Target, a dinitrogenase iron-molybdenum cofactor biosynthesis domain-containing protein from Hyphomicrobiales: MTGRIDVARVAIGTHSGVRVSEHFGQATRFEIWEVRSEGSRLVETRVNRPACGSGDDRADEIMDASVAAVADCRAVVVARIGECALTRLGKLGILAFETDDTVDDTVRQLAGYAGLFERENT

Starting design, a 68-residue minibinder: QEEEEKKRIYSVLKNLLEKGGPPPFRRLMFSEKQLEYLKEFYEENKEEFEKNPEAEKVYQEFLESANQ

Computed backbone of the complex, before any changes:
């Protein structure tokens, strides 16, 4: 069922808080924004640490943790994102964007994207 | 599951046809499977994209993101 929403939660991977950075599966910091057509605001900063970041067996656990950290968001914005992450986020209905812009410019541009405010299946 | 994801991906292009305009300089990213769904929708609705050059441009940009 498709509906419309007024506020979209967006996770932005940023180390500095100024520019979008981070590779999704290795991101240590997400800013969580409530994005609106007017009046977007930062509501939370989530620190994401790989719990066990060595060995091939743990690559899936690190990816699962990163996906879980943004699972309540409509979209994720990072500087780089790979096929594995895109597949997992896609199954959850979470949009994924790559950009090197500032956080503020990113939020502003997302606020103007009508597709952000359409909710897919809940 | 696969059908649900397909419907979600279809809605991206449907929204583009109805609302116009991509995000100005962010790239919406898709997995290979999602790109297959986008191509399927595009082919099923090719006449609508012919009438909407902005939507055609955005669709081609989605395809290019896979080729980096």
């Amino acid at each position: 069922m498709t509906g419309r929403i007024d506020v979209a939660r967006v996770a932005i991977g940023t180390h500095s808080g100024v520019r979008v950075s981070e590779h999704f599966g290795q991101a240590t910091r997400f800013e969580i924004w409530e994005v609106r057509s007017e009046g977007s605001r930062l509501v939370e900063t989530r620190v994401n640490r790989p719990a066990c970041g060595s060995g091939d067996d743990r690559a899936d656990e690190i990816m699962d943790a990163s996906v879980a950290a943004v699972a309540d968001c409509r979209a994720v914005v990072v500087a780089r994102i790979g096929e594995c992450a895109l597949t997992r986020l896609g199954k959850l209905g979470i949009l994924a964007f790559e950009t090197d812009d500032t956080v503020d410019d990113t939020v502003r541009q997302l606020a103007g994207y009508a597709g952000l405010f359409e909710r897919e299946n809940t | 599951q696969e059908e649900e994801e397909k419907k979600r991906i279809y809605s991206v292009l449907k929204n583009l046809l109805e609302k116009g305009g991509p995000p100005p300089f962010r790239r919406l990213m898709f997995s290979e499977k999602q790109l297959e769904y986008l191509k399927e929708f595009y082919e099923e609705n090719k006449e609508e994209f012919e009438k909407n050059p902005e939507a055609e441009k955005v669709y081609q940009e989605f395809l290019e993101s896979a080729n980096q």

The site centers on a target strand, L95 to T99, where binder R27 and M29 make backbone hydrogen bonds. The binder's first helix lies against target G90 and K91, its second against Q109 and Y113, and the start of its third against E83. Throughout, residues numbered above 68 belong to the target and the others to the binder.

All structures and outcomes here are computed rather than measured, with each effect judged by comparing predicted interfaces. Each trial modifies the running best, initially the starting design, and is compared with it.

## Trial 1: Q1->S and M29->V

Binder Q1 has no steady target contact. Loop residue M29 lies against target I81, L86 and A96 to E98, sharing a backbone hydrogen bond with A96. Before this pair goes on the order sheet, does it hurt binding?

Prediction: No, it helps, and the variant becomes the running best.

S1 gains a backbone hydrogen bond to target K91, while V29 keeps the A96 bond and touches L86, F97 and E98. Valine favors extended backbones and may suit pairing with the strand, though either replacement could be responsible.

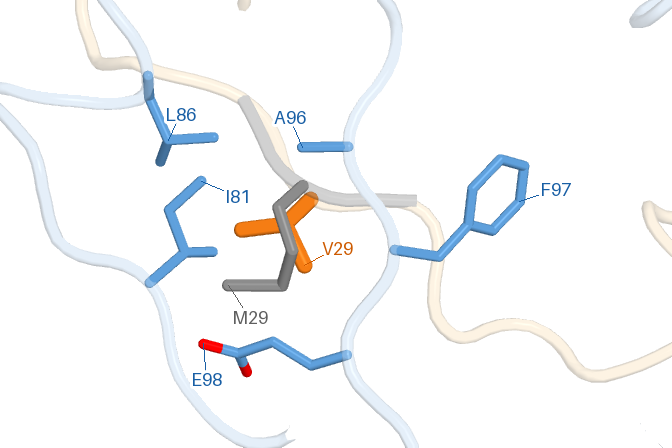
M29->V beside target I81, L86 and A96 to E98, with the old side chain gray, the new one orange and target residues blue. In every panel, a dashed line is a polar contact in that particular model; some don't hold up in repeat predictions, and the text doesn't count them.

## Trial 2: R8->I and V29->F

In the binder's first helix, R8 forms a salt bridge with target E120 and hydrogen bonds to the G93 and G115 backbones. V29 touches target L86, F97 and E98. Which tag fits this variant: better, worse or tie?

Prediction: Worse, by a wide margin.

The binder can no longer be placed reliably. Isoleucine cannot make arginine's polar contacts, and phenylalanine may crowd the strand, so both are suspects.

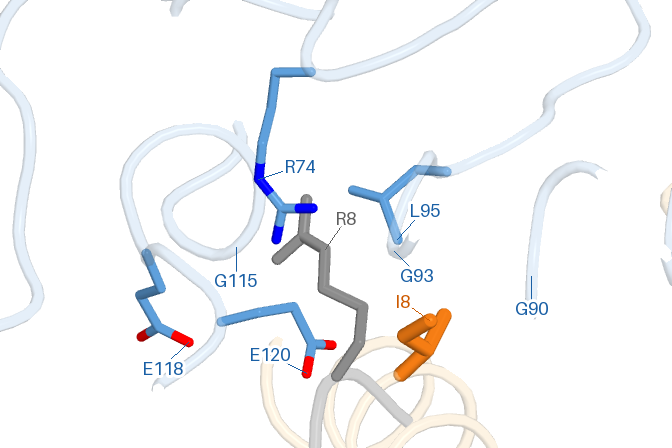
R8->I among target R74, G93, L95, G115 and E120.

## Trial 3: V29->H

Binder V29 pairs with the target A96 backbone and rests against L86, F97 and E98. Is binding tighter or looser after V29->H?

Prediction: Much looser.

No dependable bound arrangement emerges. The larger, more polar ring probably fits poorly in a spot that accepts compact valine or flexible methionine.

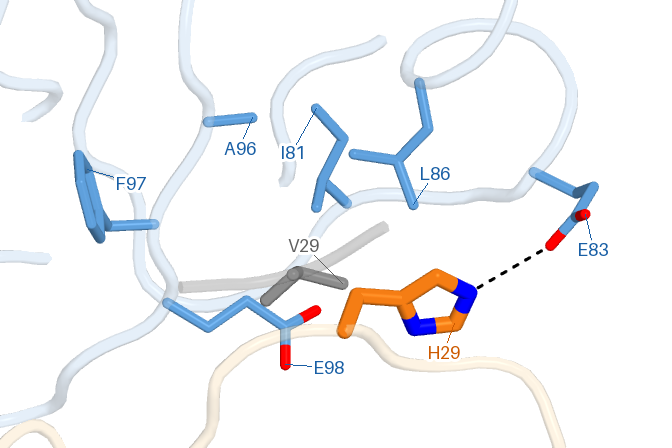
V29->H beside target I81, E83, L86 and A96 to E98.

## Trial 4: S1->T

S1, at the binder's N-terminus, shares a backbone hydrogen bond with target K91. Should S1->T take priority when choosing binders to make?

Prediction: No, move it down the queue; binding falls.

T1 has no lasting target contact, and binder R8 loses touch with target L95. Threonine's extra methyl group may disfavor the backbone geometry that reaches K91.

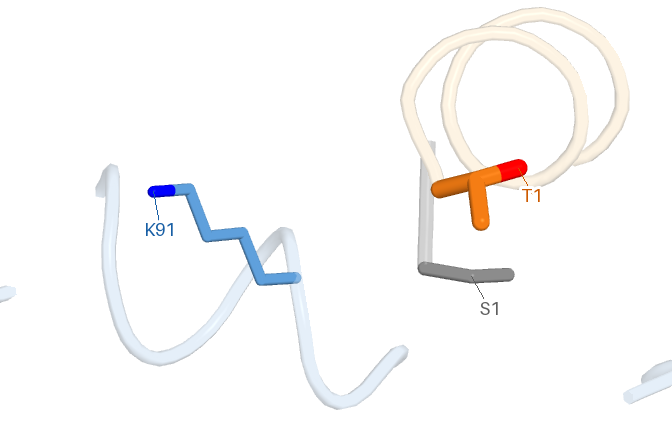
S1->T next to target K91.

## Trial 5: V29->P

Binder V29 meets target L86, F97 and E98, with its backbone bonded to A96. With V29->P, is binding tightened or loosened?

Prediction: Greatly loosened, by the look of it.

The binder's placement becomes uncertain. Proline lacks an amide hydrogen and restricts the backbone, which likely prevents pairing with the target strand.

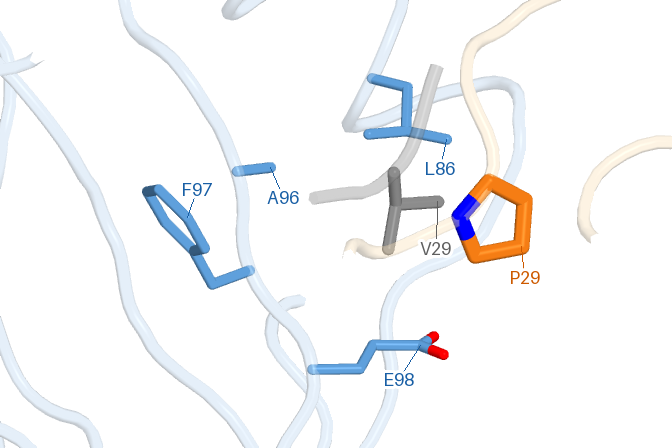
V29->P, with the variant laid onto the earlier design's pose, beside target L86 and A96 to E98.

## Trial 6: V12->R and P24->H

Binder V12, in the first helix, grazes target L95 and Y113. P24, in the second, rests on target Q109 and Y113. Does this pair leave binding unchanged?

Prediction: No, binding goes down.

H24 adds contacts with target F97 and L110 and a hydrogen bond to the Q109 backbone. R12 forms a salt bridge with target E120 but sits near positive R74, while binder R8 loses its G93 bond and L95 contact. Repulsion and a displaced R8 may outweigh the gains.

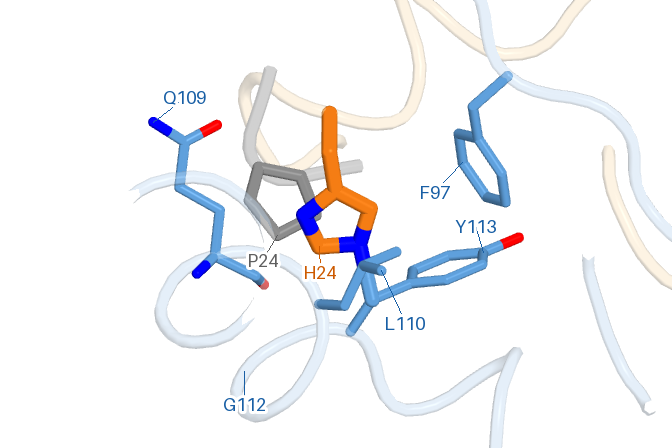
P24->H among target F97, Q109, L110 and Y113.

## Trial 7: E5->N and S31->Y

Binder E5, in the first helix, touches target G90, and loop residue S31 touches target L86. Before ordering this variant, should we expect binding to suffer?

Prediction: Yes, it suffers badly.

N5 adds target K91 and Y31 adds T87, but binder E32 stops resting on target E83. The bulky tyrosine may disturb its neighbor, although N5 could share the blame.

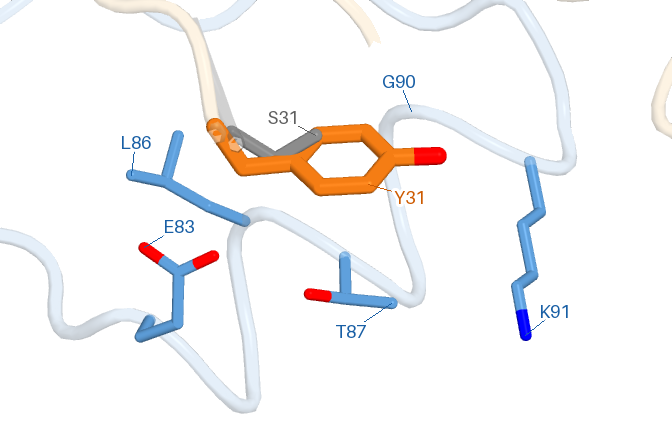
S31->Y near target E83, L86 and T87.

## Trial 8: E5->H and K19->E

Along the binder's first helix, E5 lies against target G90 and K19 only brushes A114. Is this variant better, worse or a tie?

Prediction: Far worse.

H5 keeps the G90 contact and hydrogen bonds to its backbone, while E19 finds no steady partner. These contacts do not explain so large a loss.

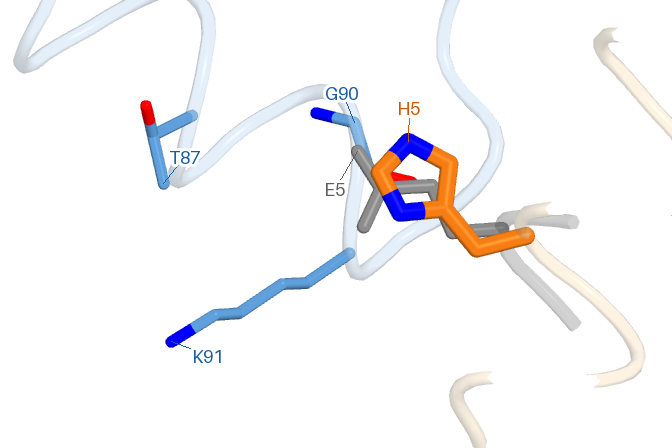
E5->H near target T87, G90 and K91.

## Trial 9: R8->V and S31->E

Binder R8 pairs with target E120 and bonds to the G93 and G115 backbones, while S31 touches L86. Tighter or looser after these replacements?

Prediction: Far looser.

V8 merely skims target R74 and L95. E31 still touches L86, but binder E32 loses its hydrogen bond and packing with target E83. Removing arginine's polar contacts and adding negative charge near E83 are both plausible causes.

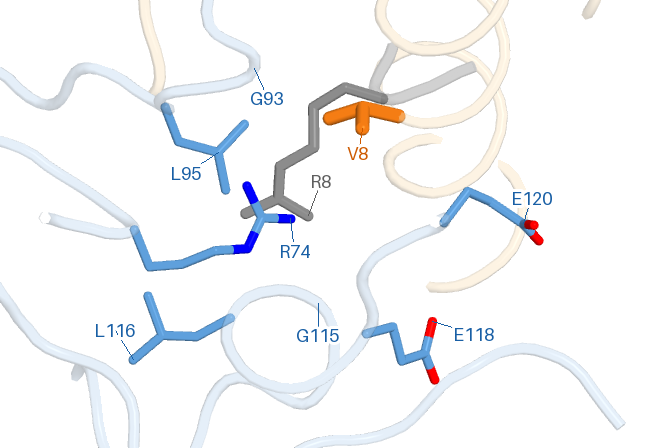
R8->V among target R74, G93, L95, G115 and E120.

## Trial 10: E4->T and E5->I

Early in the binder's first helix, E4 lightly touches target K91 and T122, and E5 rests on G90. Does this pair deserve priority?

Prediction: No, binding falls.

T4 just reaches target G93, and I5 contacts G90 and K91. The contacts offer no clear cause. All three variants replacing E5 fare worse, but each carries a second replacement.

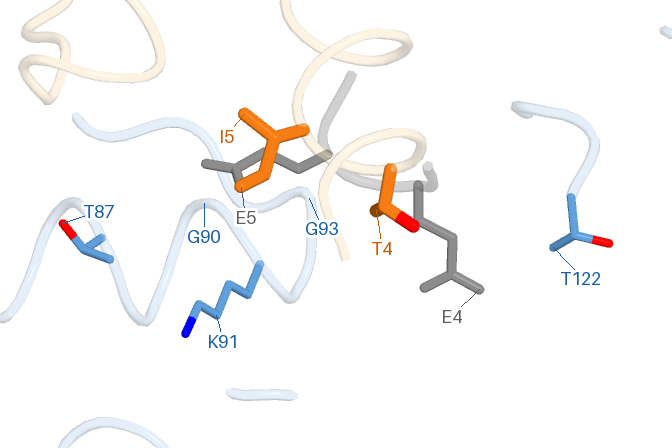
E4->T and E5->I near target G90, K91, G93 and T122.

## Trial 11: F25->I

F25, in the binder's second helix, lies against target F97, Q109 and L110. Does F25->I tighten binding or loosen it?

Prediction: It appears to tighten it greatly, and I25 joins the running best.

I25 rests on target Y113 instead, and binder P24 now reaches L110. The smaller hydrophobic side chain probably lets this helix settle more snugly, even though residue 25 itself touches less of the target.

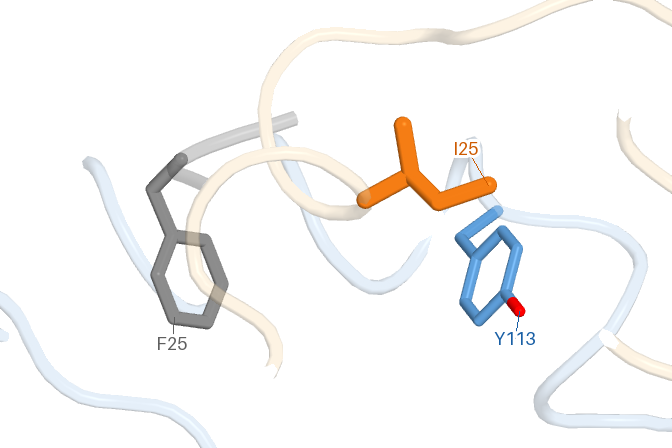
F25->I beside target Y113, with the old binder laid onto the new pose.

## Trial 12: E4->L and P24->I

In the running best, binder E4 has no steady target contact, and P24 touches target Q109, L110 and Y113. Does binding stay the same with this pair?

Prediction: No, it goes up, and both replacements are carried forward.

L4 lies against target G93 and E120. I24 contacts F97, T106, Q109 and L110, and its backbone hydrogen bonds to Q109. Added hydrophobic packing and the amide hydrogen that proline lacks may both help, but the two replacements cannot be credited separately.

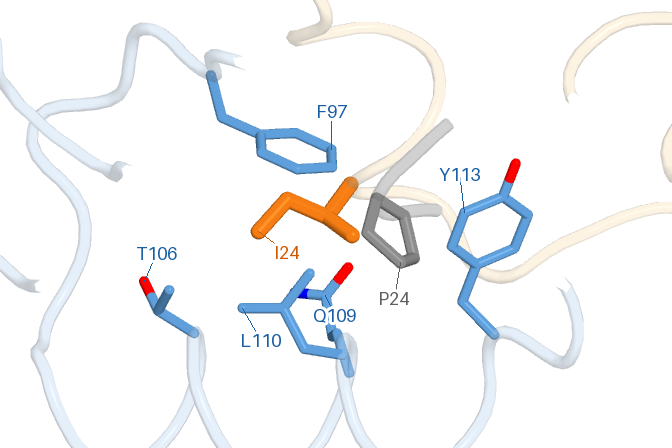
P24->I among target F97, T106, Q109, L110 and Y113.

## Trial 13: P23->D

P23 starts the binder's second helix and touches target Q109. Before P23->D goes on order, does it harm binding?

Prediction: No, it is essentially neutral, and the running best keeps P23.

D23 makes a backbone hydrogen bond to Q109. Proline and aspartate both suit the start of a helix, which may explain the even trade.

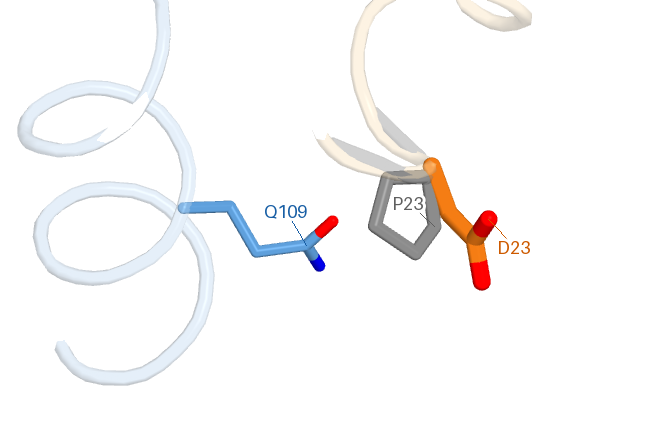
P23->D next to target Q109.

## Trial 14: L28->P

Binder loop residue L28 covers L95 and F97 on the target strand. How would you tag L28->P: better, worse or tie?

Prediction: Much worse.

P28 keeps only F97, and binder I24 loses its Q109 bond and L110 contact. New salt bridges from binder R26 and R27 to target D101 and E98 do not compensate. Proline likely distorts the loop while removing hydrophobic cover.

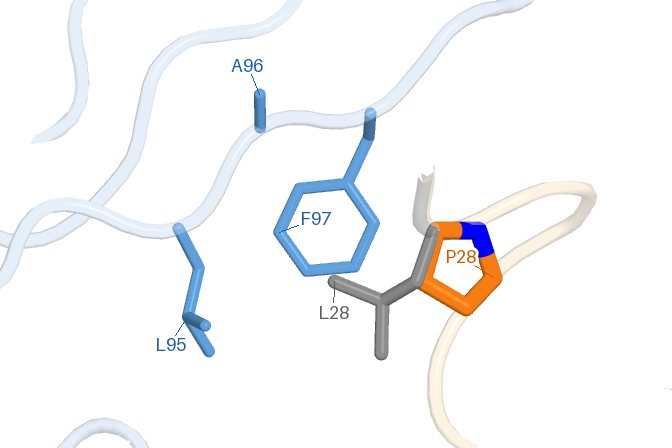
L28->P against target L95, A96 and F97.

## Trial 15: N15->E and P23->N

N15, in the binder's first helix, touches target Y113 and hydrogen bonds to E118. P23 rests on target Q109. Is binding tighter or looser afterward?

Prediction: Looser.

E15 bonds to the target A114 and G115 backbones instead of E118, N23 hardly reaches Q109, and binder I24 loses its Q109 bond. An acid may be a poor neighbor for E118, though N23 could also contribute.

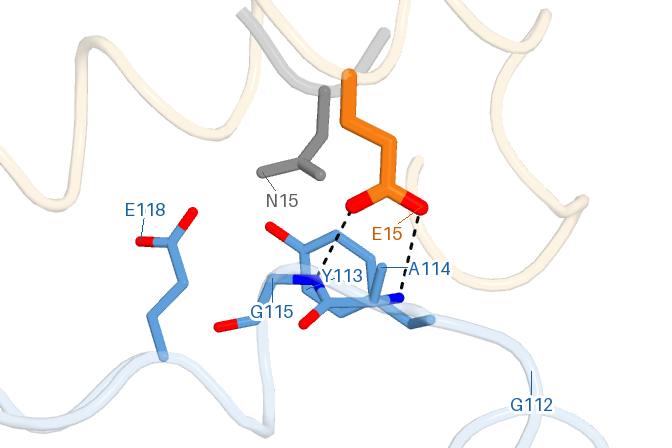
N15->E near target Y113, A114, G115 and E118.

## Trial 16: Q34->S

Q34, in the binder's third helix, makes glancing contact with target L86 and G90. Should Q34->S be prioritized?

Prediction: No particular reason; binding is about the same, and Q34 stays.

S34 has no persistent target contact. This peripheral side chain probably contributes little either way.

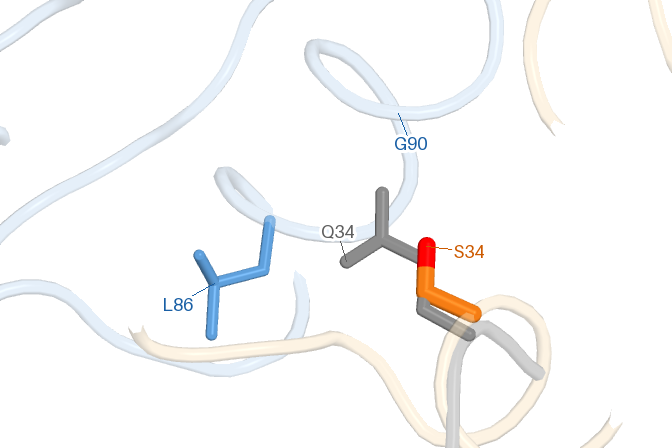
Q34->S near target L86 and G90.

## Trial 17: F30->P

Binder loop residue F30 only grazes target E83 and L86. With F30->P, is binding tightened or loosened?

Prediction: Sharply loosened, it seems.

P30 makes no steady contact, and the binder shifts: S1, L4 and E5 lose contacts with target K91, G93 and G90. F30 may support the binder's own shape, or proline may bend the loop unfavorably.

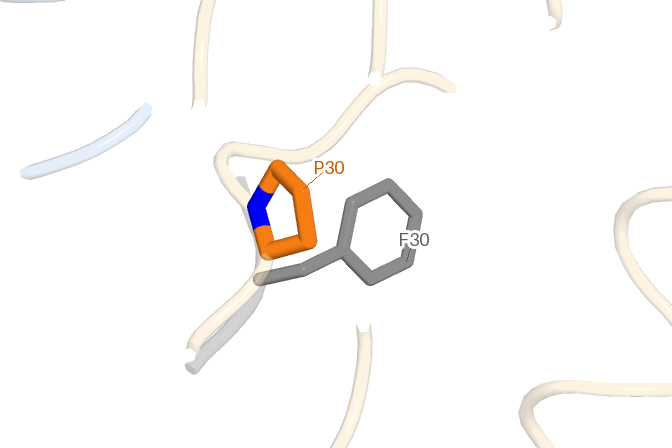
F30->P, with the old binder laid onto the new pose and no target residue close enough to be drawn.

## Trial 18: I25->Y and S31->V

Binder I25 rests on target Y113, and S31 on target L86. Do these replacements leave binding unchanged?

Prediction: No, binding drops.

Y25 keeps Y113 and V31 adds E83, but binder I24 and E32 lose their backbone hydrogen bonds to target Q109 and E83. Extra bulk at either position may push its neighbor out of alignment.

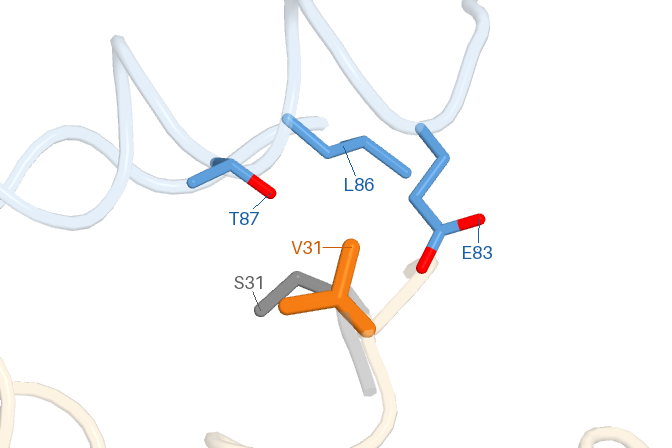
S31->V beside target E83, L86 and T87.

## What this target wants

The overall best is the trial 12 design, carrying Q1->S, E4->L, P24->I, F25->I and M29->V. Its interface is modelled with confidence, and it is predicted to bind far better than the start.

Final sequence: SEELEKKRIYSVLKNLLEKGGPPIIRRLVFSEKQLEYLKEFYEENKEEFEKNPEAEKVYQEFLESANQ

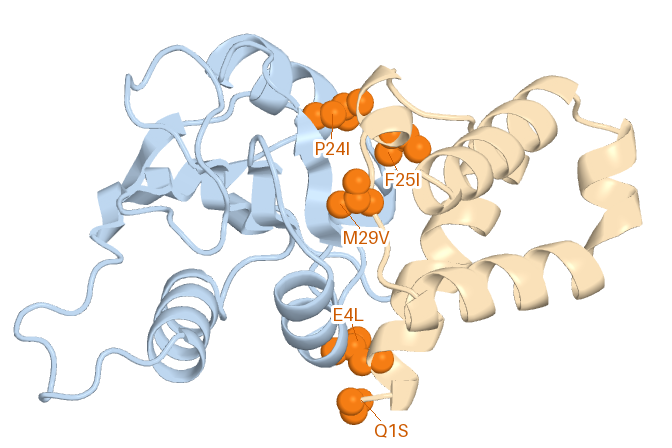
The whole final complex, with the target pale blue, the binder pale orange and side chains that differ from the start as orange spheres.

The predictions favor a binder that pairs its backbone with the target strand, R27 with E98 and V29 with A96. They prefer leucine at binder position 28, over target L95 and F97, and compact, hydrophobic valine at 29. In the second helix they favor isoleucine at 25, against target Y113, the clearest gain from a single replacement. Isoleucine at 24, against target F97 and L110, also looks suitable, though it is tested only together with L4.

Along the binder's N-terminus and first helix, the favored design combines small S1 and hydrophobic L4 with the original E5, R8 and N15. The last two offer hydrogen bonds to target G93 and E118. Except at position 1, this evidence comes entirely from paired replacements, as does the preference for small serine at 31.

The predictions argue against proline at binder positions 28 to 30, histidine at 29 and large aromatic rings at 25, and more tentatively against added bulk or charge at 31. Aspartate at 23 and serine at 34 are tolerated. Extra contacts alone do not ensure better predicted binding, particularly when neighboring backbone hydrogen bonds are lost.